Designing a minibinder against a death-on-curing family toxin

A tryptophan sits on one of the target's helices, with a lysine and arginines close by and small hydrophobic residues on a neighbouring helix. The target is a type II toxin-antitoxin system death-on-curing family toxin from Actinomycetes, possibly a single domain of it, and the binder has 87 residues. All structures and outcomes here come from prediction rather than measurement, so real binding may differ.

Target sequence: MVDYLDREDALTAVEAVLGRPPEIRDHGVLEAALHRPQAQWYGQDIYPDLDTKAAALLLALVGNGPLVEGSKRMGWIATRLFYVLNGRDLRMPHDEVRSLVTRIAAGEEDDVAVVAATLRRYVDAV

Starting binder: QKEKSEAVKIVEEAKESFNEGMSEFQYAFHSALKSYNPDFDPEDDDDFGAENPELWEIFERFILPAVLFKRDMNRFFDRLKEELENQ

Predicted structure:
Amino acid sequence: MVDYLDREDALTAVEAVLGRPPEIRDHGVLEAALHRPQAQWYGQDIYPDLDTKAAALLLALVGNGPLVEGSKRMGWIATRLFYVLNGRDLRMPHDEVRSLVTRIAAGEEDDVAVVAATLRRYVDAV
Amino acid sequence: QKEKSEAVKIVEEAKESFNEGMSEFQYAFHSALKSYNPDFDPEDDDDFGAENPELWEIFERFILPAVLFKRDMNRFFDRLKEELENQ
Repeated sequence: MVDYLDREDALTAVEAVLGRPPEIRDHGVLEAALHRPQAQWYGQDIYPDLDTKAAALLLALVGNGPLVEGSKRMGWIATRLFYVLNGRDLRMPHDEVRSLVTRIAAGEEDDVAVVAATLRRYVDAV
Repeated sequence: QKEKSEAVKIVEEAKESFNEGMSEFQYAFHSALKSYNPDFDPEDDDDFGAENPELWEIFERFILPAVLFKRDMNRFFDRLKEELENQ
């Protein structure tokens, strides 16, 4: 069974990263992003494995930008937290993280399968 | 709801004190990293730590366990309070 981030988990992670409570630009975008990994179509998961669920989360948080500032940092730390809650550890070199989240934020990367494959290369069991 | 037991009050106060301490740690951690290198700015989302990748890696390595610890301890306090309320 997959453990998903709730609103409190995400806000706790964001506050820790920013050093202050986050300013939320769009509460609906935030809620939709956090629920995307468990989205279903006719009773079936749209994102069937842990890596595609993580990719969906990262794409939604970074790409849709629910915070006034800090959505890239939120998306990345939330994605790492998601893996750890599920017994895995995502460790990607910083320059590759920066490239990935920048491309997502610019709308230059939006493919769940591509992002999932990228994340998968850097995921180990904890 | 009846008056809270002394045990429940103590747990609630412990949870509050714990979270205040975690906030102080987070502030001190950010201040220490910024004092070490004034170019460190976790609030600058556009830069994403490009000037100091090693400092950003230290930040993430220690902040992620702190987030997990804060989450787990708050859930611990909530469960303990519930157990004490149910006797």

Each step mutates the current lead, the best design so far, and is compared with it. Mutated residues always belong to the binder, and the residues they touch belong to the target.

Problem 1. In the binder's loop, Phe48 lies against target Lys72, Arg73, Trp76, His94, Val97, Arg98 and Val101, while Ala50 touches Arg98. What follows from p.Phe48His with p.Ala50Gly?

Solution. Predicted affinity holds steady, so the starting design stays. His48 reaches only His94 and Arg98, and Gly50 has no stable partner. The contacts do not explain why these losses are tolerated.

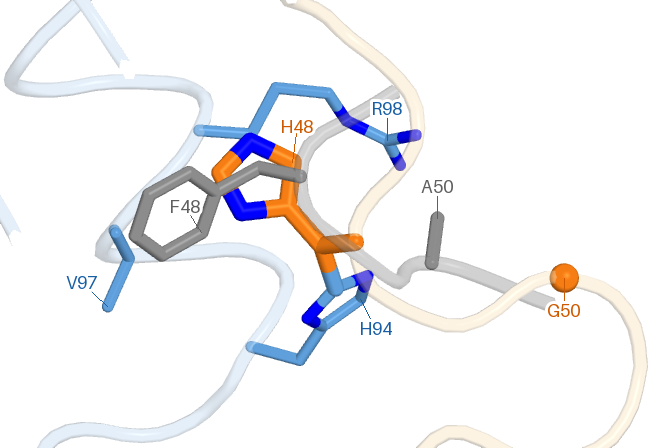
The p.Phe48His and p.Ala50Gly mutations near target His94, Val97 and Arg98, with the old binder overlaid on the new pose, old side chains gray, new ones orange and target residues blue. Throughout, dashed lines are the polar contacts of just the one model drawn; the text goes by what most predictions agree on, which may be fewer bonds.

Problem 2. Pro53, in the binder's second helix, rests on target His94. What if p.Pro53Ser accompanies p.Phe48Met in the loop?

Solution. No real change in binding is expected, and the lead stands. Met48 keeps much of the ring's pocket, including Trp76 and Val101, while Ser53 hydrogen-bonds to His94. Both may be adequate substitutes, or their effects may cancel.

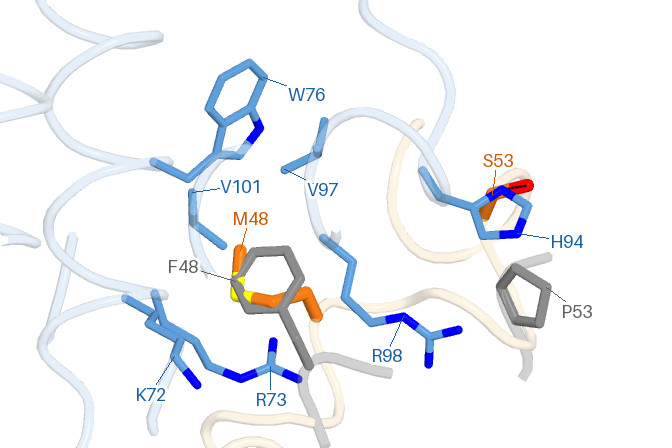
The p.Phe48Met and p.Pro53Ser mutations beside target Trp76, His94 and Val101.

Problem 3. Val67, further along that helix, contacts target Thr12, Ala13 and Leu81. How does p.Val67Tyr fare?

Solution. The variant is expected to be a weaker binder and is dropped. Tyr67 hydrogen-bonds to Asp9 but leaves Ala13, and binder Lys70 loses Thr12. The ring is probably too bulky here.

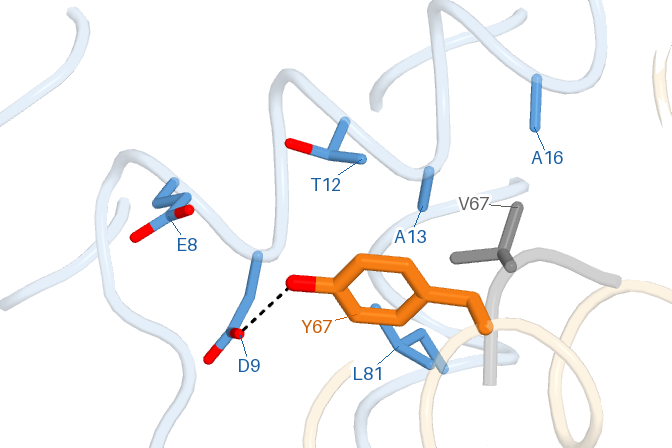
The p.Val67Tyr mutation beside target Asp9, Thr12, Ala13 and Leu81.

Problem 4. Neighbouring Leu68 leans on target Leu81 and Val84. What does p.Leu68Ser do?

Solution. Predicted affinity is about level, leaving the lead unchanged. Ser68 only grazes Leu85, but binder Leu64 picks up Val84 and binder Arg71 gains a salt bridge to Asp3, which may compensate.

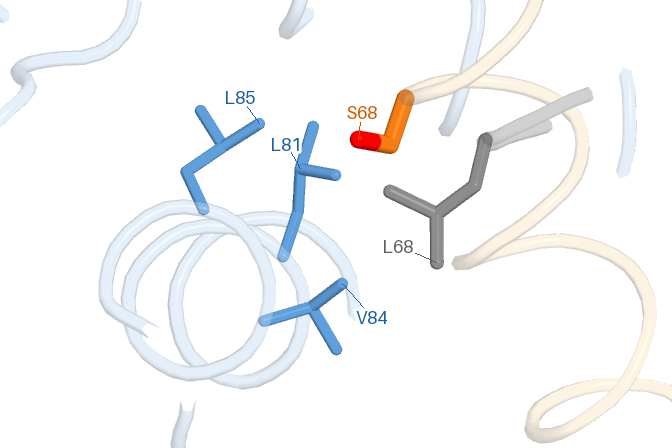
The p.Leu68Ser mutation near target Leu81, Val84 and Leu85.

Problem 5. In the second helix, Glu60 hydrogen-bonds to target Trp76 and forms a salt bridge with Arg80, while Ile63 touches Ala16. What comes of p.Glu60Leu with p.Ile63Phe?

Solution. The pair is expected neither to help nor to hurt, and is not kept. Leu60 retains only packing against Arg80, while Phe63 covers Ala13 and Ala16. Added hydrophobic contact may offset the lost polar bonds.

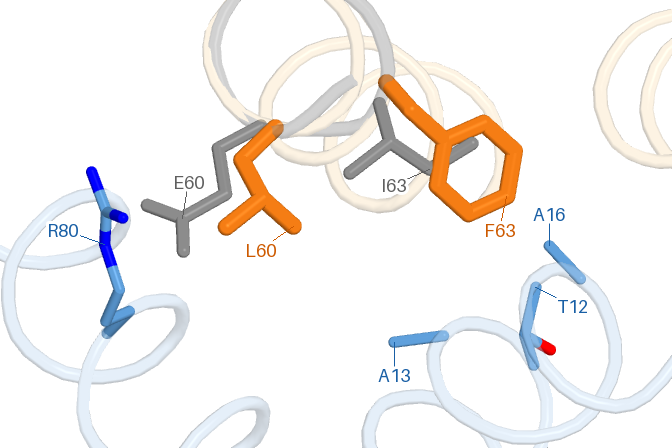
The p.Glu60Leu and p.Ile63Phe mutations near target Ala13, Ala16 and Arg80, with the old binder overlaid on the new pose.

Problem 6. Val67 still sits against target Thr12, Ala13 and Leu81. What about p.Val67Pro?

Solution. Predicted affinity falls, so valine stays. Pro67 keeps these partners and adds Asp9, but proline lacks the backbone hydrogen a helix needs and may distort it.

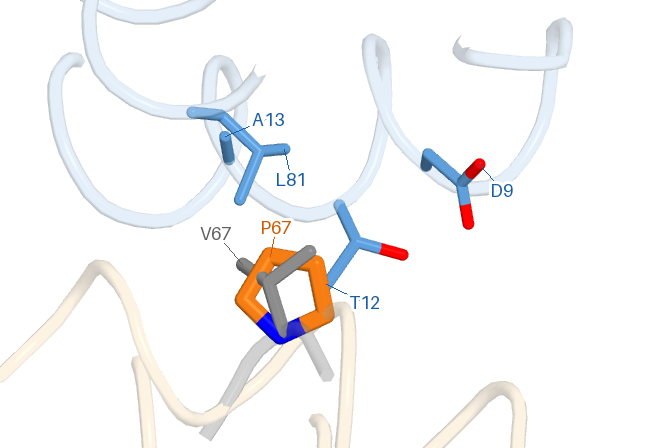
The p.Val67Pro mutation near target Asp9, Thr12, Ala13 and Leu81, with the old binder overlaid on the new pose.

Problem 7. His30, in the first helix, hydrogen-bonds to the backbone of target Ala16, Val17 and Gly19, and Leu68 touches Leu81 and Val84. What happens with p.His30Leu and p.Leu68Val?

Solution. This design is expected to be a stronger binder and becomes the current lead. Leu30 merely brushes Val17 through Gly19, Val68 keeps Val84, and binder Arg71 bridges to Asp3. That bridge also appeared in step 4 without a gain, so the cause is unclear.

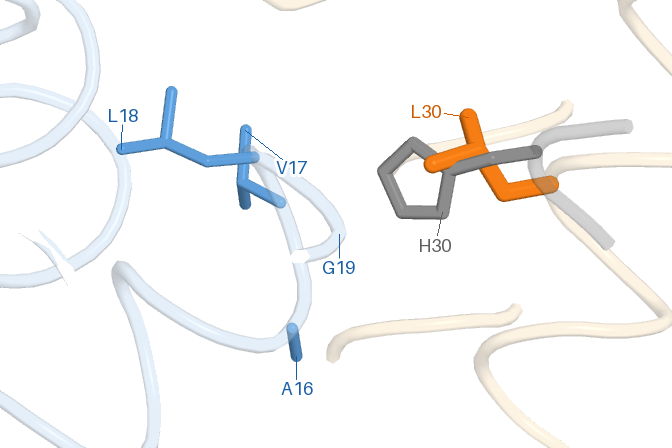
The p.His30Leu mutation beside target Ala16 through Gly19.

Problem 8. Phe48 occupies its pocket between target Arg73 and Val101, and Leu64, in the second helix, contacts Ile77, Arg80, Leu81 and Val84. What is the effect of p.Phe48Trp with p.Leu64His?

Solution. Predicted affinity falls sharply, and both are discarded. Trp48 touches Trp76 but loses Lys72, His94 and Arg98. His64 hydrogen-bonds to the Ile77 backbone and loses Val84. Either loop bulk or polarity in a hydrophobic patch could be responsible.

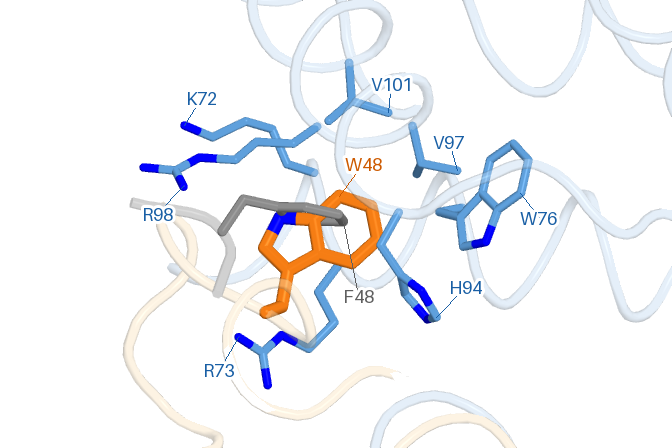
The p.Phe48Trp mutation among target Arg73, Trp76, Val97 and Val101.

Problem 9. Glu60 pairs with target Trp76 and Arg80, while Arg71, also in the second helix, forms salt bridges with Asp3 and Asp9. What do p.Glu60Arg and p.Arg71Gly bring?

Solution. They are expected to hurt badly and are dropped. The model cannot place this binder reliably. Plausibly, Arg60 repels Arg80, while glycine gives up the aspartate bridges and loosens the helix.

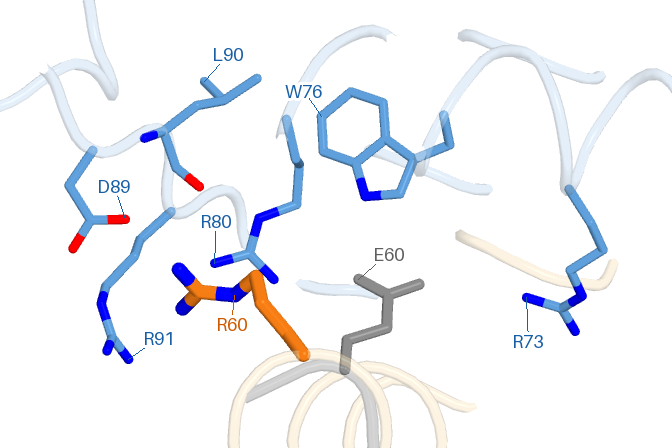
The p.Glu60Arg mutation near target Arg73, Trp76 and Arg80, with the variant overlaid on the earlier pose.

Problem 10. Gln26, in the first helix, touches target Ala16, and Phe48's partners include His94 and Val97. How do p.Gln26Lys and p.Phe48Leu perform?

Solution. A weaker binder is expected, so the lead holds. Lys26 still touches Ala16, Leu48 no longer packs against His94 or Val97, and binder Glu43 loses its Arg20 salt bridge. The loop may sit less well, though neither mutation is isolated.

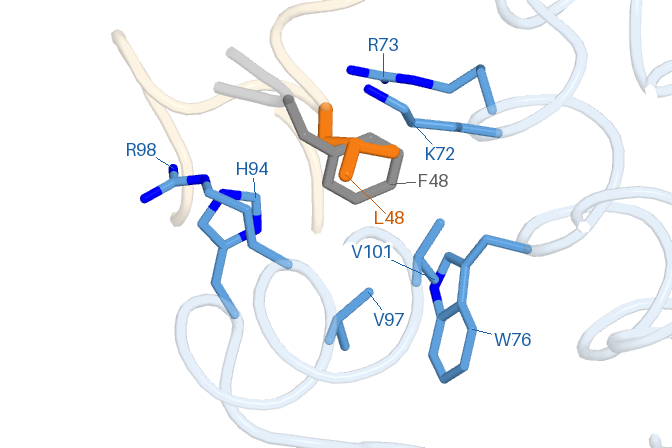
The p.Phe48Leu mutation among target Lys72, Arg73, Arg98 and Val101.

Problem 11. Asp45, in the loop, hydrogen-bonds to the backbone of target Ser71 through Arg73, and Val67 now touches Ala13 and Leu81. What results from p.Asp45Glu with p.Val67Asn?

Solution. Predicted affinity rises, making this the current lead. Glu45 bonds to the Gly70 backbone, and Asn67 to Thr12 and the Ala13 backbone. Binder Pro42 and Asp44 gain backbone bonds to Arg73, and binder Tyr27 meets Glu15. A better-seated loop, the compact amide, or both may be responsible.

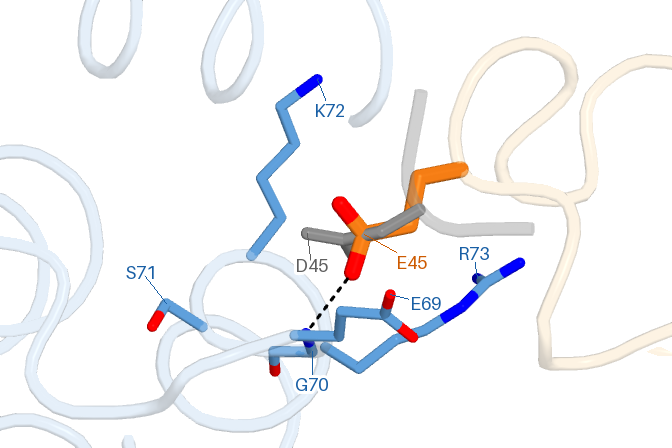
The p.Asp45Glu mutation beside target Gly70 through Arg73.

Problem 12. Leu30 skims target Ala16 through Gly19, and Glu60 holds Trp76 and Arg80. What about p.Leu30Ile with p.Glu60Leu?

Solution. The pair is expected to hurt and is set aside. Ile30 only grazes Ala16, Leu60 trades polar bonds for packing on Val17 and Arg80, and binder Tyr27 loses Glu15. Leu60 was tolerated in step 5, so context or Ile30 may matter.

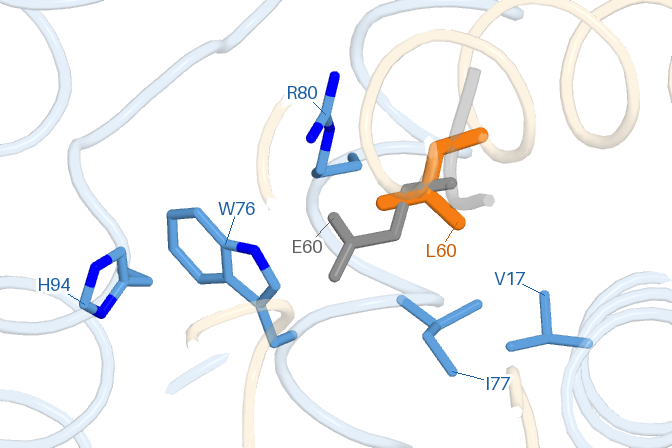
The p.Glu60Leu mutation near target Val17, Trp76 and Arg80.

Problem 13. Trp56, in the second helix, contacts target Val17, Arg73 and His94, while Asn67 bonds to Thr12 and Ala13. What follows from p.Trp56Glu and p.Asn67Ser?

Solution. A much weaker binder is expected, and the lead remains. The binder shifts on the target, with Glu56 pairing with Arg80 and Ser67 with Asp9. Losing the large ring, the amide's bonds, or both may unseat the helix.

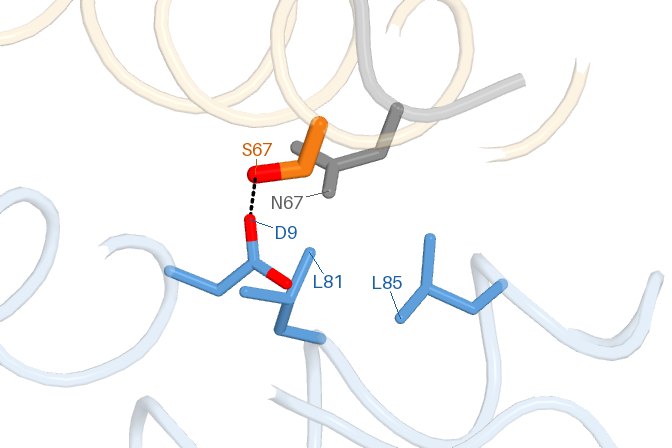
The p.Asn67Ser mutation near target Asp9, Leu81 and Leu85, with the old binder overlaid on the new pose.

Problem 14. Leu64 nestles among target Ile77, Arg80, Leu81 and Val84. What does p.Leu64Met do?

Solution. Predicted affinity drops steeply, so leucine stays. Met64 has the same partners, though binder Ala50, Pro53 and Ile63 lose contacts. These changes hardly explain so large a fall, but leucine's branched shape may fit more snugly.

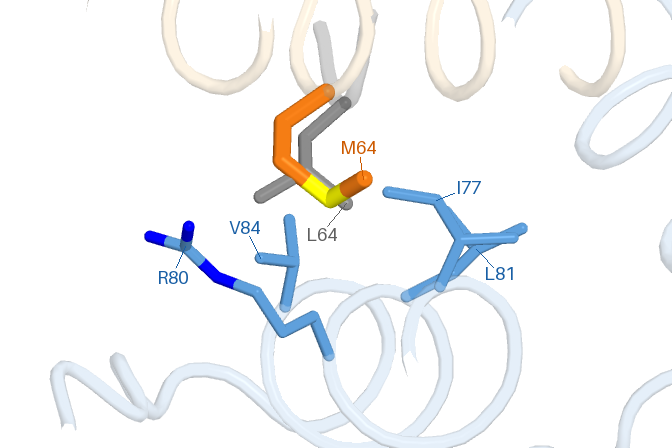
The p.Leu64Met mutation among target Ile77, Arg80, Leu81 and Val84.

Problem 15. Phe48 now touches target Lys72, Arg73, Trp76, Val97, Arg98 and Val101. How does p.Phe48Met fare alone?

Solution. It is expected to help and joins the current lead. Met48 keeps all but Val97, and binder Glu45 adds bonds to the Ser71 and Lys72 backbone. A flexible side chain may let the loop settle. Step 2, which had Asp45 and Ser53, showed no gain, so the benefit may depend on context.

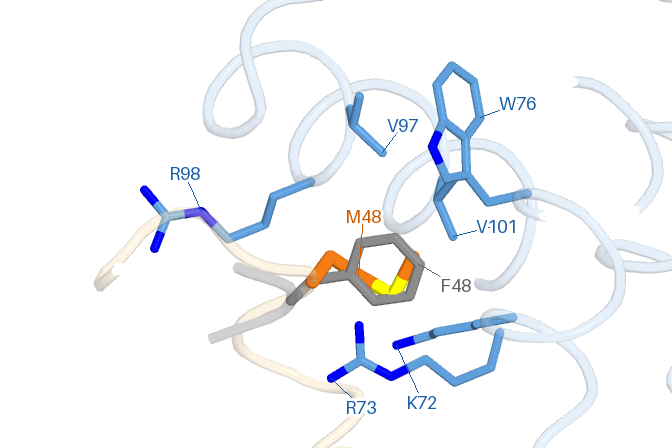
The p.Phe48Met mutation among target Lys72, Arg73, Trp76, Arg98 and Val101.

Problem 16. Glu60 now bonds to target His94 as well as Trp76 and Arg80, and Asn67 holds Thr12 and Ala13. What happens with p.Glu60Thr and p.Asn67Pro?

Solution. Predicted affinity plunges, and neither is kept. No trustworthy binding arrangement emerges. Threonine is short and uncharged, and proline probably disturbs the helix, as suspected in step 6.

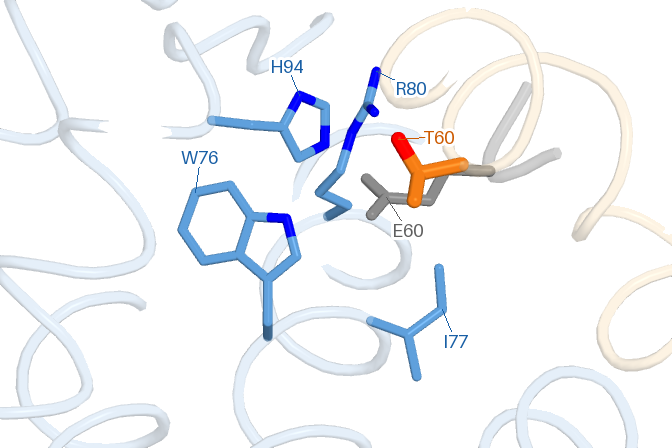
The p.Glu60Thr mutation near target Trp76, Arg80 and His94, with the variant overlaid on the earlier pose.

Problem 17. Gly49, in the loop, lightly touches target Arg73 and His94, while Ala66, in the second helix, has no regular partner. What comes of p.Gly49Glu with p.Ala66Val?

Solution. They are expected to hurt greatly and are dropped. Neither new residue makes lasting contact, yet binder Pro42 loses Val17 and Arg73, and binder Glu43 loses its Arg20 bridge. The loop may need glycine's flexibility, or valine may suit the helix poorly.

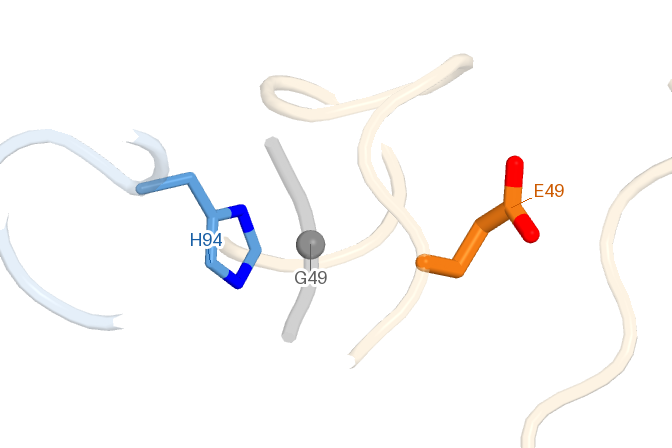
The p.Gly49Glu mutation near target His94.

Problem 18. Glu45 hydrogen-bonds along the backbone of target Gly70 through Arg73, and Arg61, in the second helix, lies near the like-charged Arg91. What do p.Glu45Leu and p.Arg61Gln bring?

Solution. The variant is expected to be a far weaker binder, so the lead stays. Gln61 hydrogen-bonds to Arg91, while Leu45 only packs against Leu18, Glu69, Gly70 and Arg73. The lost backbone bonds probably outweigh any relief of repulsion.

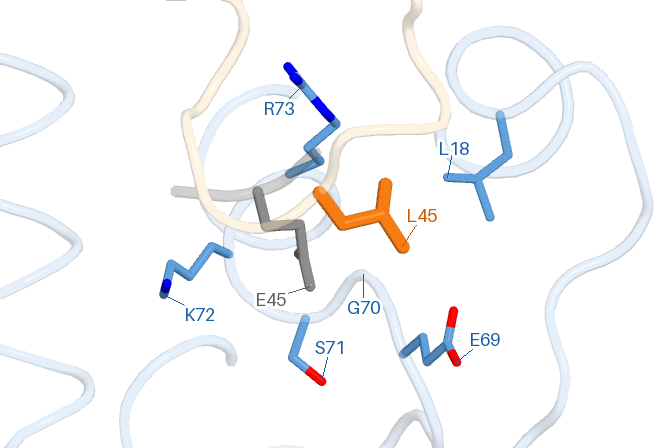
The p.Glu45Leu mutation beside target Leu18 and Glu69 through Arg73.

Problem 19. Pro53 rests on target His94, and Glu60 links Trp76, Arg80 and His94. What is the effect of p.Pro53Lys with p.Glu60Gln?

Solution. Predicted affinity falls a long way, and both are discarded. Lys53 still touches His94. Gln60 hydrogen-bonds to Trp76 and Arg80 but loses the salt bridge and the His94 bond. Removing an acid and adding a base probably suits this arginine-rich surface poorly.

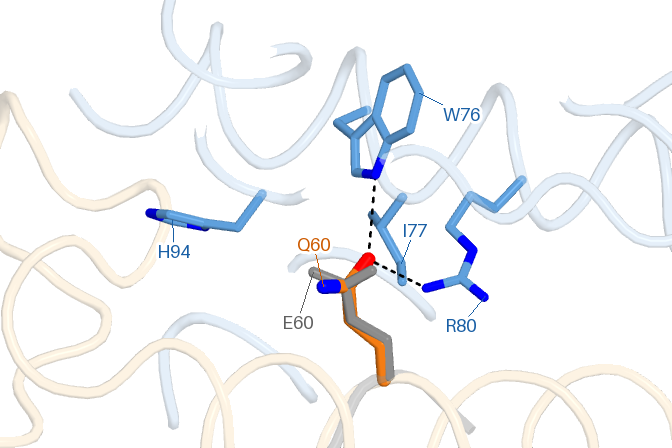
The p.Glu60Gln mutation among target Trp76, Ile77, Arg80 and His94.

The best design comes from step 15 and carries p.His30Leu, p.Asp45Glu, p.Phe48Met, p.Val67Asn and p.Leu68Val. It is expected to be a much stronger binder than the start, with a confidently modelled interface.

Final binder: QKEKSEAVKIVEEAKESFNEGMSEFQYAFLSALKSYNPDFDPEDEDDMGAENPELWEIFERFILPANVFKRDMNRFFDRLKEELENQ

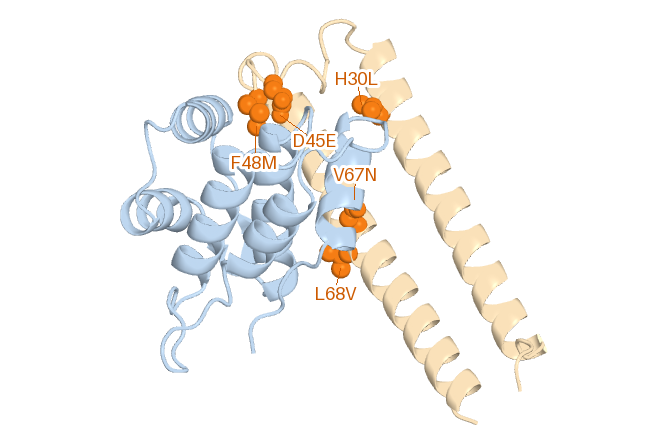
The final complex, with the target pale blue, the binder pale orange and side chains that differ from the start as orange spheres.

For this target, the predictions favor a loop and helix working together. The binder's loop wants an acid at position 45 for the backbone of target Gly70 through Arg73, and a flexible methionine at 48 beside target Trp76 and Val101. In the helix, they favor Leu64 against target Ile77 and Leu81, a compact hydrogen-bonding asparagine at 67 for target Thr12 and Ala13, and a smaller side chain is tolerated at 68. Binder Trp56 against Val17, Glu60 facing Trp76 and Arg80, and Arg71 facing Asp3 and Asp9 also appear worth keeping, although none was mutated alone and one design tolerated losing Glu60.

The clearest things to avoid are methionine at binder position 64 and tyrosine or proline at 67. Paired mutations also counsel against a hydrophobic residue at 45, tryptophan at 48, replacing Gly49, and added positive charge facing the target's arginines.